Design review of a minibinder against a Lyngbya aestuarii DUF4347 protein

The starting design was a 71-residue minibinder, modelled with a short strand paired along the target's tail and two helices resting beside it. The target was a DUF4347 domain-containing protein from Lyngbya aestuarii, possibly one domain of the full protein. All structures and binding effects described here came from a prediction model, not from laboratory tests.

Target sequence: MNPTKTDILVVIDAQVEEAEKLFKGVVTQAKAIVIDPNKDGVEQITEAIKENSNISEIQIISHGSPGCLQLGNSELSLETLNRYANSLQTWSVSSLLLYGCNVAAGDAGVEFIEKLGKITGAKIAASANKIGYSALGGDWNLEVKTEEFEVSLALTLDAIANYKFTFPRPIEIRNEDIINLQES

Starting design: QERISLDQMSEKELEKLFKFFLKKAKKGEDLGNIEELLFQVEQDEKMKYLFRKIFSKKDIEILEKAAEKAQ

This is the structural model for those sequences.
């Protein structure tokens, strides 16, 4: 067995804007999945790893907030790490690249990536800033790392250049309140 | 529930949203995502400028105090 072979799994949460376009933009050398929004996202990643031998790096594209990634019908966050510890420990990957806005921001963000790294045994890269379209203040740099390692997004340059969104946590407003908001 | 992205809102829409939350804060109503909203405002120079242009220091303190309570 050769454990040093690198295979990349790109995970795209379905609630990210134009998720199918991003999926089609994944480089041919990488595997990609789009997370079913009606199922647990962490468990879907876990199953995908079981079905694909030699995955050594996971790249996650999802809506984010400090210490939180939105994945399917659940979240991977400071508050859910212990719930997912058994699943996370089975991943056996060398690195995790977290392409979610603000995931590494603040004390919560730093604590989250440190604990995730300890549970998975993986090197973690994330951002304390917006991810995505530069005109909306984003970029694709993962400047916060648990240790130094090379980071490279497995999307084509055209897919990156044509993507016009960012991934901050959406604000939830009741439908009743939307009407009041619009009338001012 | 409706999910909205602050990045895609016009200045007029953002002003309405900010005033909506201030009104609810003054009434003592549940503000839900107010901590996330304030965080995103602080991360965006355009939103930060608009927020501080629209609101007095007293209004901002009302929102920040409400955010501490909304935990």
């Amino acid at each position: 067995m050769n454990p040093t072979k690198t295979d990349i799994l790109v995970v795209i949460d379905a609630q990210v804007e134009e998720a199918e376009k991003l999926f089609k933009g994944v480089v041919t050398q990488a595997k990609a999945i789009v997370i079913d929004p009606n199922k647990d996202g962490v468990e879907q990643i876990t199953e995908a790893i079981k079905e694909n031998s030699n995955i050594s790096e996971i790249q996650i594209i999802s809506h984010g907030s400090p210490g939180c990634l939105q994945l399917g019908n659940s979240e991977l966050s400071l508050e859910t790490l212990n719930r997912y510890a058994n699943s996370l420990q089975t991943w056996s990957v060398s690195s995790l690249l977290l392409y979610g806005c603000n995931v590494a921001a603040g004390d919560a963000g730093v604590e989250f990536i440190e604990k995730l790294g300890k549970i998975t045994g993986a090197k973690i890269a994330a951002s304390a800033n917006k991810i995505g379209y530069s005109a909306l203040g984003g970029d694709w740099n993962l400047e916060v790392k648990t240790e130094e390692f090379e980071v490279s997004l497995a999307l084509t340059l055209d897919a990156i250049a044509n993507y016009k969104f960012t991934f901050p946590r959406p604000i939830e407003i009741r439908n009743e309140d939307i009407i009041n908001l619009q009338e001012s | 529930q409706e999910r909205i992205s602050l990045d895609q809102m016009s200045e007029k829409e953002l002003e309405k949203l900010f005033k909506f939350f201030l009104k609810k804060a003054k009434k003592g109503e549940d503000l839900g995502n107010i901590e996330e909203l304030l965080f995103q405002v602080e991360q965006d120079e355009k939103m930060k400028y608009l927020f501080r242009k629209i609101f007095s220091k007293k209004d901002i303190e009302i929102l920040e105090k409400a955010a501490e309570k909304a935990q």

The binder's Glu2 and Ile4 formed backbone hydrogen bonds with target Ile173 and Ile171. Its first helix lay against target Asp177 and Leu181, while its second reached target Pro66, Asn102 and Arg169. Each candidate was made from the working design, the best up to that point, and compared with it.

1. Leu17Ala replaced a first-helix leucine that rested against target Leu181. The variant's affinity was estimated to be lower than the working design's, and the swap was dropped. No reliable pose emerged, but alanine was probably too short to maintain the hydrophobic contact between the two helices.

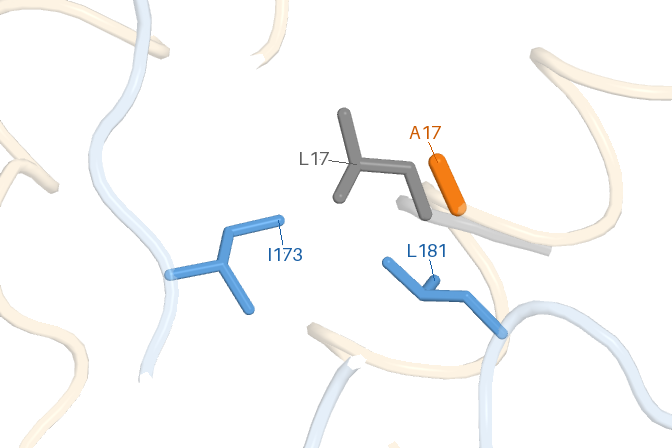
Leu17Ala beside target Ile173 and Leu181, with the old side chain in gray, the new one in orange and target residues in blue. The close-ups each come from a single predicted structure, whose polar contacts are dashed; only those that persist from model to model count as bonds in the text.

2. Gln43His changed a second-helix residue that only grazed target Asn102, Ala128 and Asn129. With this swap, the binder was predicted to hold neither more nor less tightly, so glutamine stayed. Histidine found no consistent partner, suggesting that little depended on those glancing contacts.

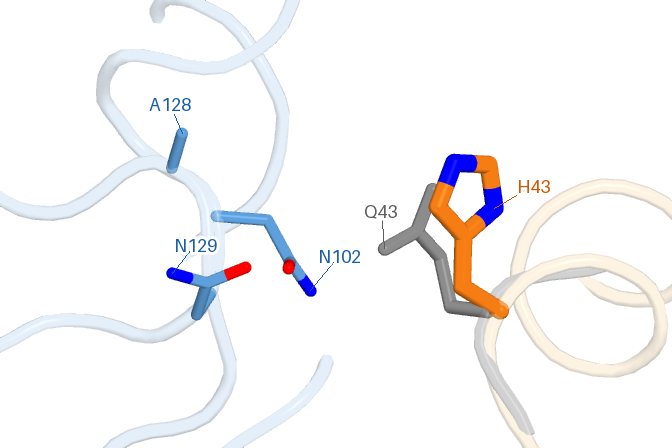
Gln43His with target Asn102, Ala128 and Asn129.

3. Lys24Gln removed a first-helix charge that formed a salt bridge with target Asp177 but also sat near the positive target Arg174. By the model's reckoning, this variant bound more strongly, and it became the working design. Gln24 merely brushed Arg174. Elsewhere, binder Phe21 met target Ile171, and binder Asp30 came near the like-charged Asp177. Repulsion from Arg174 may have offset the lysine's salt bridge, though the contacts did not fully explain the gain.

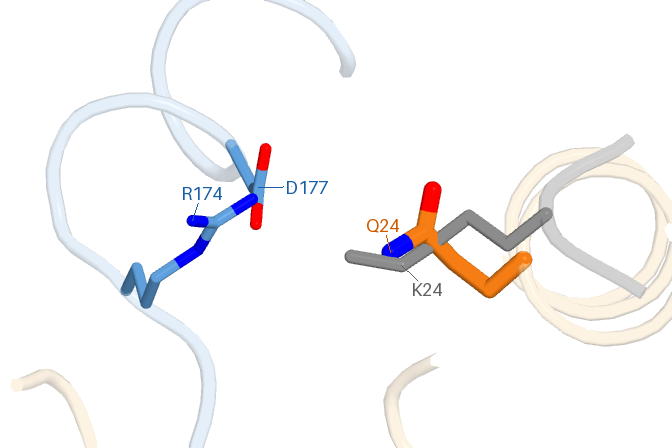
Lys24Gln with target Arg174 and Asp177.

4. Glu2Asp shortened a strand residue that paired with target Ile173 through its backbone and leaned on target Ile178. Estimated affinity fell below the working design's, and glutamate was retained. Asp2 preserved both contacts and added a backbone hydrogen bond to target Asn175, so the contacts left the loss unexplained. Aspartate's generally poor fit in strands may have contributed.

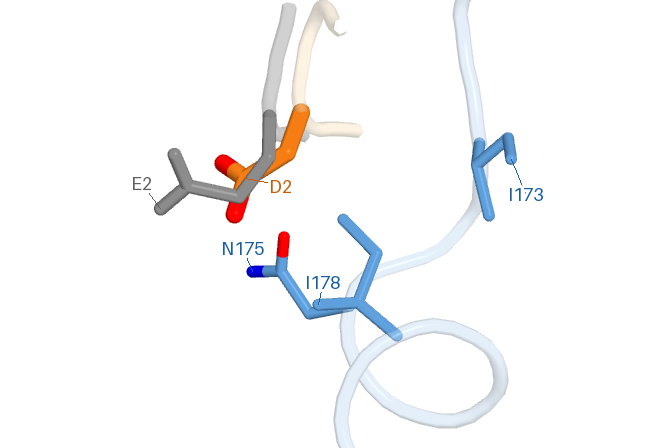
Glu2Asp with target Ile173, Asn175 and Ile178.

5. Glu36Asp and Gln40Leu were made together in the second helix. Glu36 had lain against target Arg169 and Ile171, while Gln40 had touched target Pro168 and hydrogen-bonded to the Arg169 backbone. With both introduced, predicted binding became far weaker, and neither was kept. The model could not place the binder confidently. Aspartate has less reach than glutamate, and leucine's side chain cannot hydrogen-bond, so either swap or both could have been responsible.

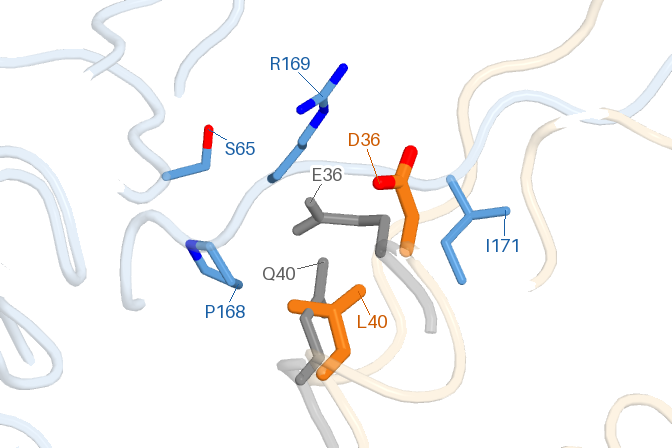
Glu36Asp and Gln40Leu with target Ser65, Pro168, Arg169 and Ile171.

6. Arg3Val replaced a strand arginine that hydrogen-bonded to target Gln15, lay on Pro170 and formed a salt bridge with Glu172. The model judged this variant a weaker binder than the working design, which stood unchanged. The pose was uncertain. Valine suits strands, but it probably could not replace the reach and polar contacts of arginine.

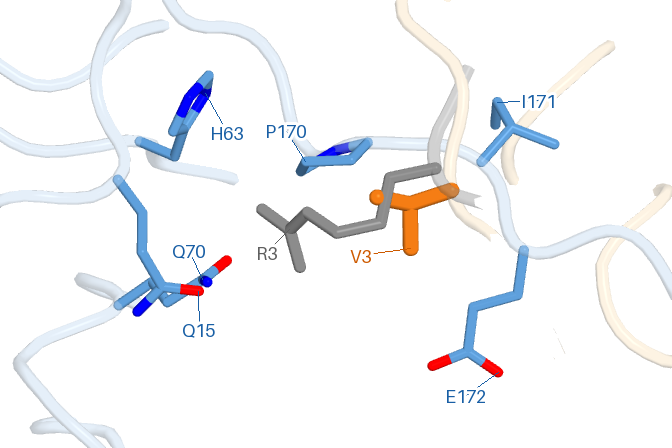
Arg3Val with nearby target residues, including Gln15, Pro170 and Glu172.

7. Ile4Phe was combined with Glu36Met. Ile4 had paired with the backbone of target Ile171 and touched Ile173 and Ile178, while Glu36 had rested on target Arg169 and Ile171. Affinity was estimated to be far higher than the working design's, and both swaps were carried forward. Phe4 kept the old contacts and also reached target Leu181, Met36 kept its predecessor's partners, and binder Phe20 gained target Ile173 and Asn180. The ring plausibly filled the hydrophobic patch better, and methionine may have suited Ile171 better than an acid did, but their shares of the gain could not be separated.

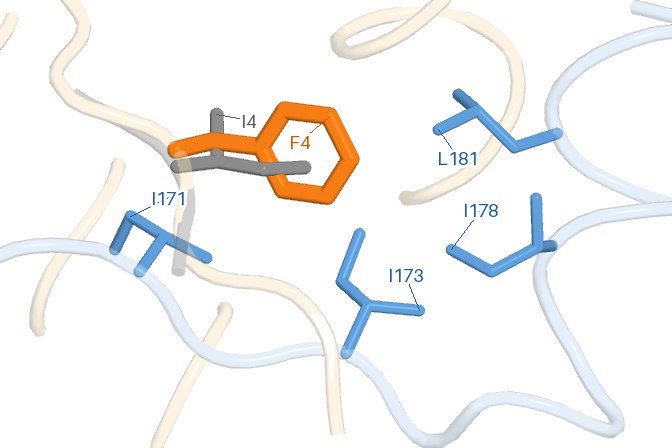
Ile4Phe with target Ile171, Ile173, Ile178 and Leu181.

8. Gln24Lys restored the original lysine where glutamine now had no lasting target contact. Once it was introduced, modelled binding became neither tighter nor weaker, and Gln24 remained. The salt bridge to target Asp177 returned, along with the unfavorable closeness to Arg174. These may have roughly cancelled, and glutamine's earlier advantage apparently depended on the rest of the interface.

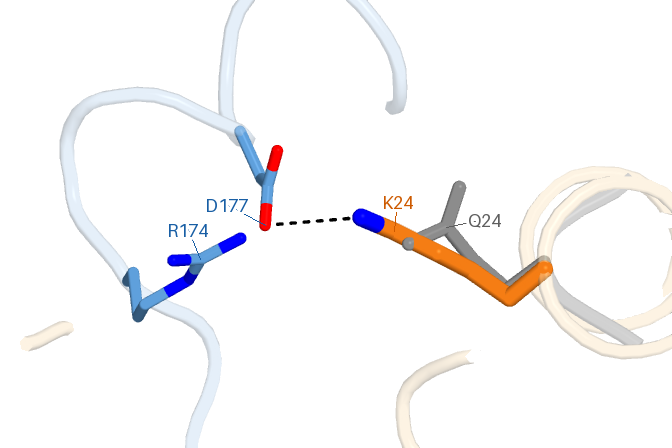
Gln24Lys with target Arg174 and Asp177.

9. Ser5Val changed the loop residue just after the binder's strand, which had made only faint contact with target Glu17 and Pro170. By the model's reckoning, the variant was a stronger binder, and it became the working design. Val5 settled against target Pro168 and Pro170, although binder Asp44 lost its salt bridge with target Lys130. A branched hydrocarbon probably suited the proline rings better than a small hydroxyl group.

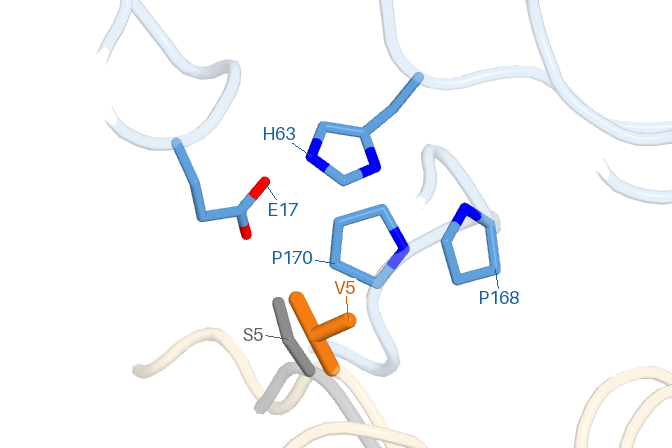
Ser5Val with target Glu17, His63, Pro168 and Pro170.

10. Gln1Trp enlarged the binder's first residue, which touched target Ile173 and made a backbone hydrogen bond to Asn175. Estimated affinity stayed close to the working design's, so the swap was not adopted. Trp1 kept those contacts and spread onto target Glu172 and Arg174. Extra contact at a chain end, likely mobile and exposed, seemed to add little.

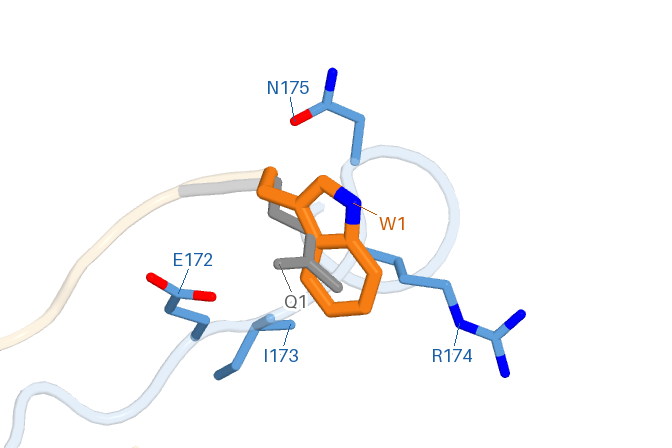
Gln1Trp with target Glu172, Ile173, Arg174 and Asn175.

11. Phe4Ala and Phe39Trp were tried together. Phe4 had paired with target Ile171 and nestled among Ile173, Ile178 and Leu181, while Phe39 had rested on target Pro66 and Asn102. With these swaps, the binder was predicted to become much weaker, and both were discarded. Ala4 retained only the backbone pairing, and binder Phe20 and Phe21 lost target Ile173, whereas Trp39 kept the same partners. The emptied hydrophobic patch was the likelier cause, although neither swap was tested alone.

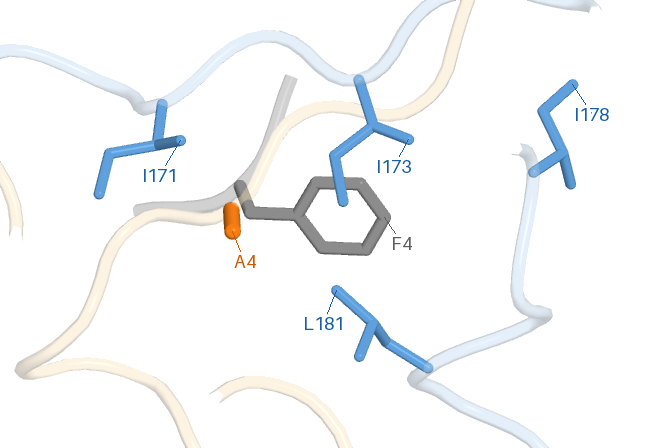
Phe4Ala with target Ile171, Ile173, Ile178 and Leu181.

12. Phe4Tyr added a hydroxyl to the ring lying among target Ile173, Ile178 and Leu181. The model rated the variant about as good a binder as the working design, and phenylalanine stayed. Tyr4 reproduced those contacts and the backbone pairing with target Ile171, suggesting that the ring did the work and the hydroxyl was simply tolerated.

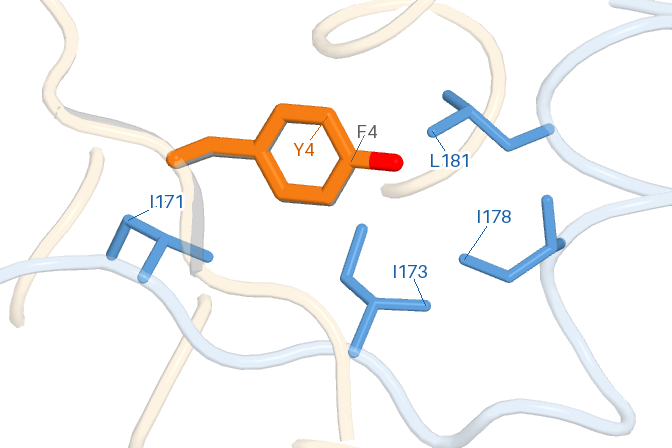
Phe4Tyr with target Ile171, Ile173, Ile178 and Leu181.

13. Val5Ile lengthened the side chain resting on target Pro168 and Pro170. Its affinity was estimated to be near that of the working design, which kept valine. Ile5 met the same prolines, so valine probably already covered the useful surface.

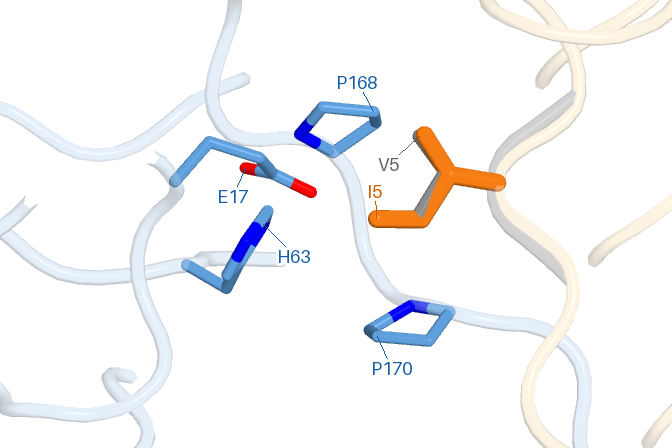
Val5Ile with target Glu17, His63, Pro168 and Pro170.

14. Leu6Pro put a rigid residue into the binder's loop, where leucine had touched target Ile171. Once it was in place, predicted binding was essentially unchanged, and Leu6 was retained. Pro6 still touched Ile171, while binder Arg3 gained a hydrogen bond to the backbone of target Gln15 and binder Asp7 lost target Leu136. The loop seemed able to accommodate either nonpolar residue.

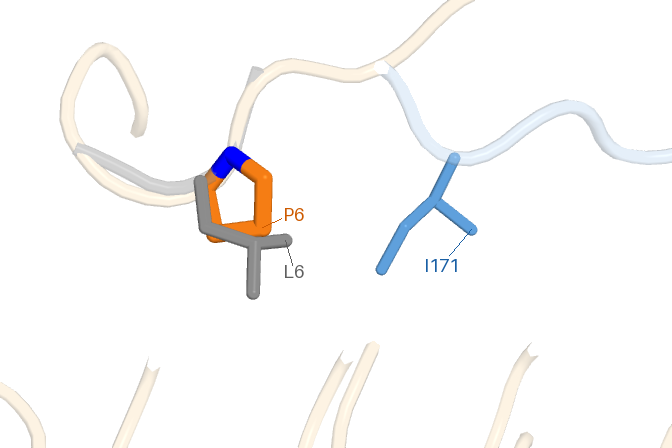
Leu6Pro with target Ile171.

15. Leu37Lys placed a charge in the second helix, where leucine had only skimmed target Ile171. By the model's reckoning, this variant bound far more weakly, and it was set aside. Lys37 pressed against Ile171, while binder Phe4 lost target Leu181 and binder Phe21 lost target Ile173. The charge probably disturbed the hydrophobic cluster, and Leu37 may have supported the binder's own fold despite its scant target contact.

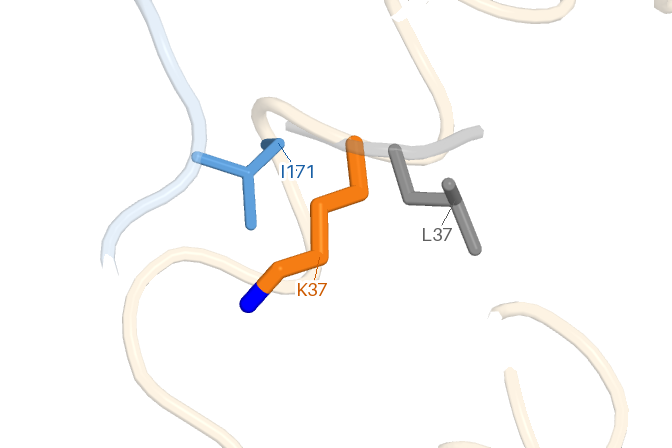
Leu37Lys with target Ile171.

16. Phe21Leu trimmed a first-helix residue that lay against target Ile171 and Ile173. Estimated affinity was close to the working design's, and the swap was not taken up. Leu21 only just reached those isoleucines, and binder Gln43 lost a hydrogen bond to target Asn102. Binder Leu17 gained contact with Ile173, however, which may have compensated for the smaller side chain.

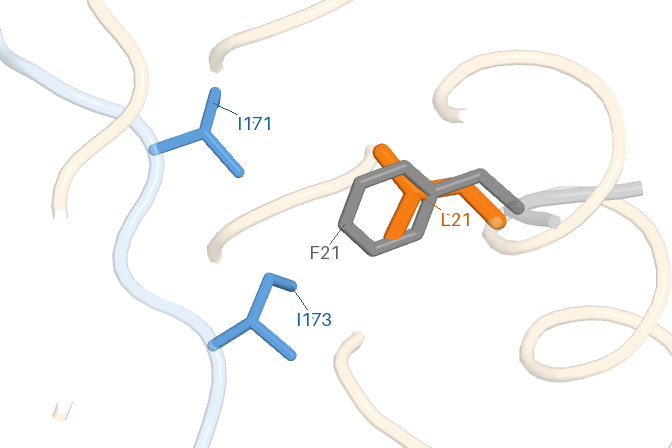
Phe21Leu with target Ile171 and Ile173.

The best design overall was candidate 9, carrying Ile4Phe, Ser5Val, Lys24Gln and Glu36Met. It was predicted to bind far better than the starting design, with a confidently modelled interface.

Final design: QERFVLDQMSEKELEKLFKFFLKQAKKGEDLGNIEMLLFQVEQDEKMKYLFRKIFSKKDIEILEKAAEKAQ

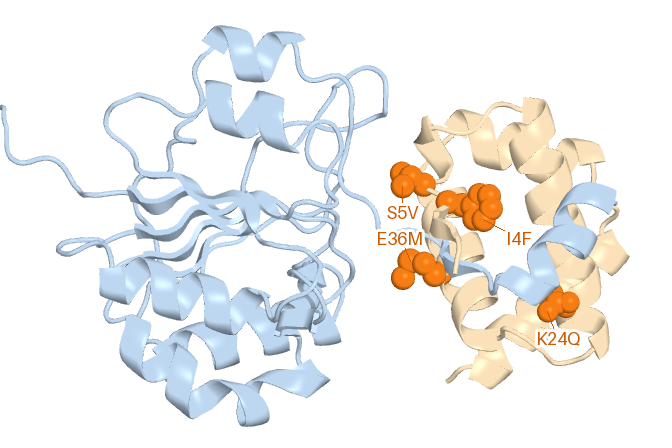
The whole final complex, with the target in pale blue, the binder in pale orange and the side chains that differ from the start as orange spheres.

The predictions favored a binder that paired its strand with target Ile171 and Ile173 and covered the hydrophobic surface they formed with Ile178 and Leu181. On the binder, that meant phenylalanine or tyrosine at position 4 and leucine at 17, with Phe20 alongside and phenylalanine or leucine at 21. Valine or isoleucine at 5 suited target Pro168 and Pro170. Along the strand, the model preferred glutamate at 2 and a long, charged arginine at 3. The best second helix offered Met36 to target Arg169 and Ile171, Phe39 to Pro66 and Asn102, and Gln40 to the Arg169 backbone, though none of these was varied alone.

The model disfavored shortening binder residues 2, 3 or 17, putting lysine at 37, and the paired swaps Glu36Asp with Gln40Leu and Phe4Ala with Phe39Trp. Extra bulk at position 1, histidine at 43 and a salt bridge from 24 brought no predicted benefit. Above all, the predictions favored close nonpolar packing around the paired strands, with lysine kept out of that cluster.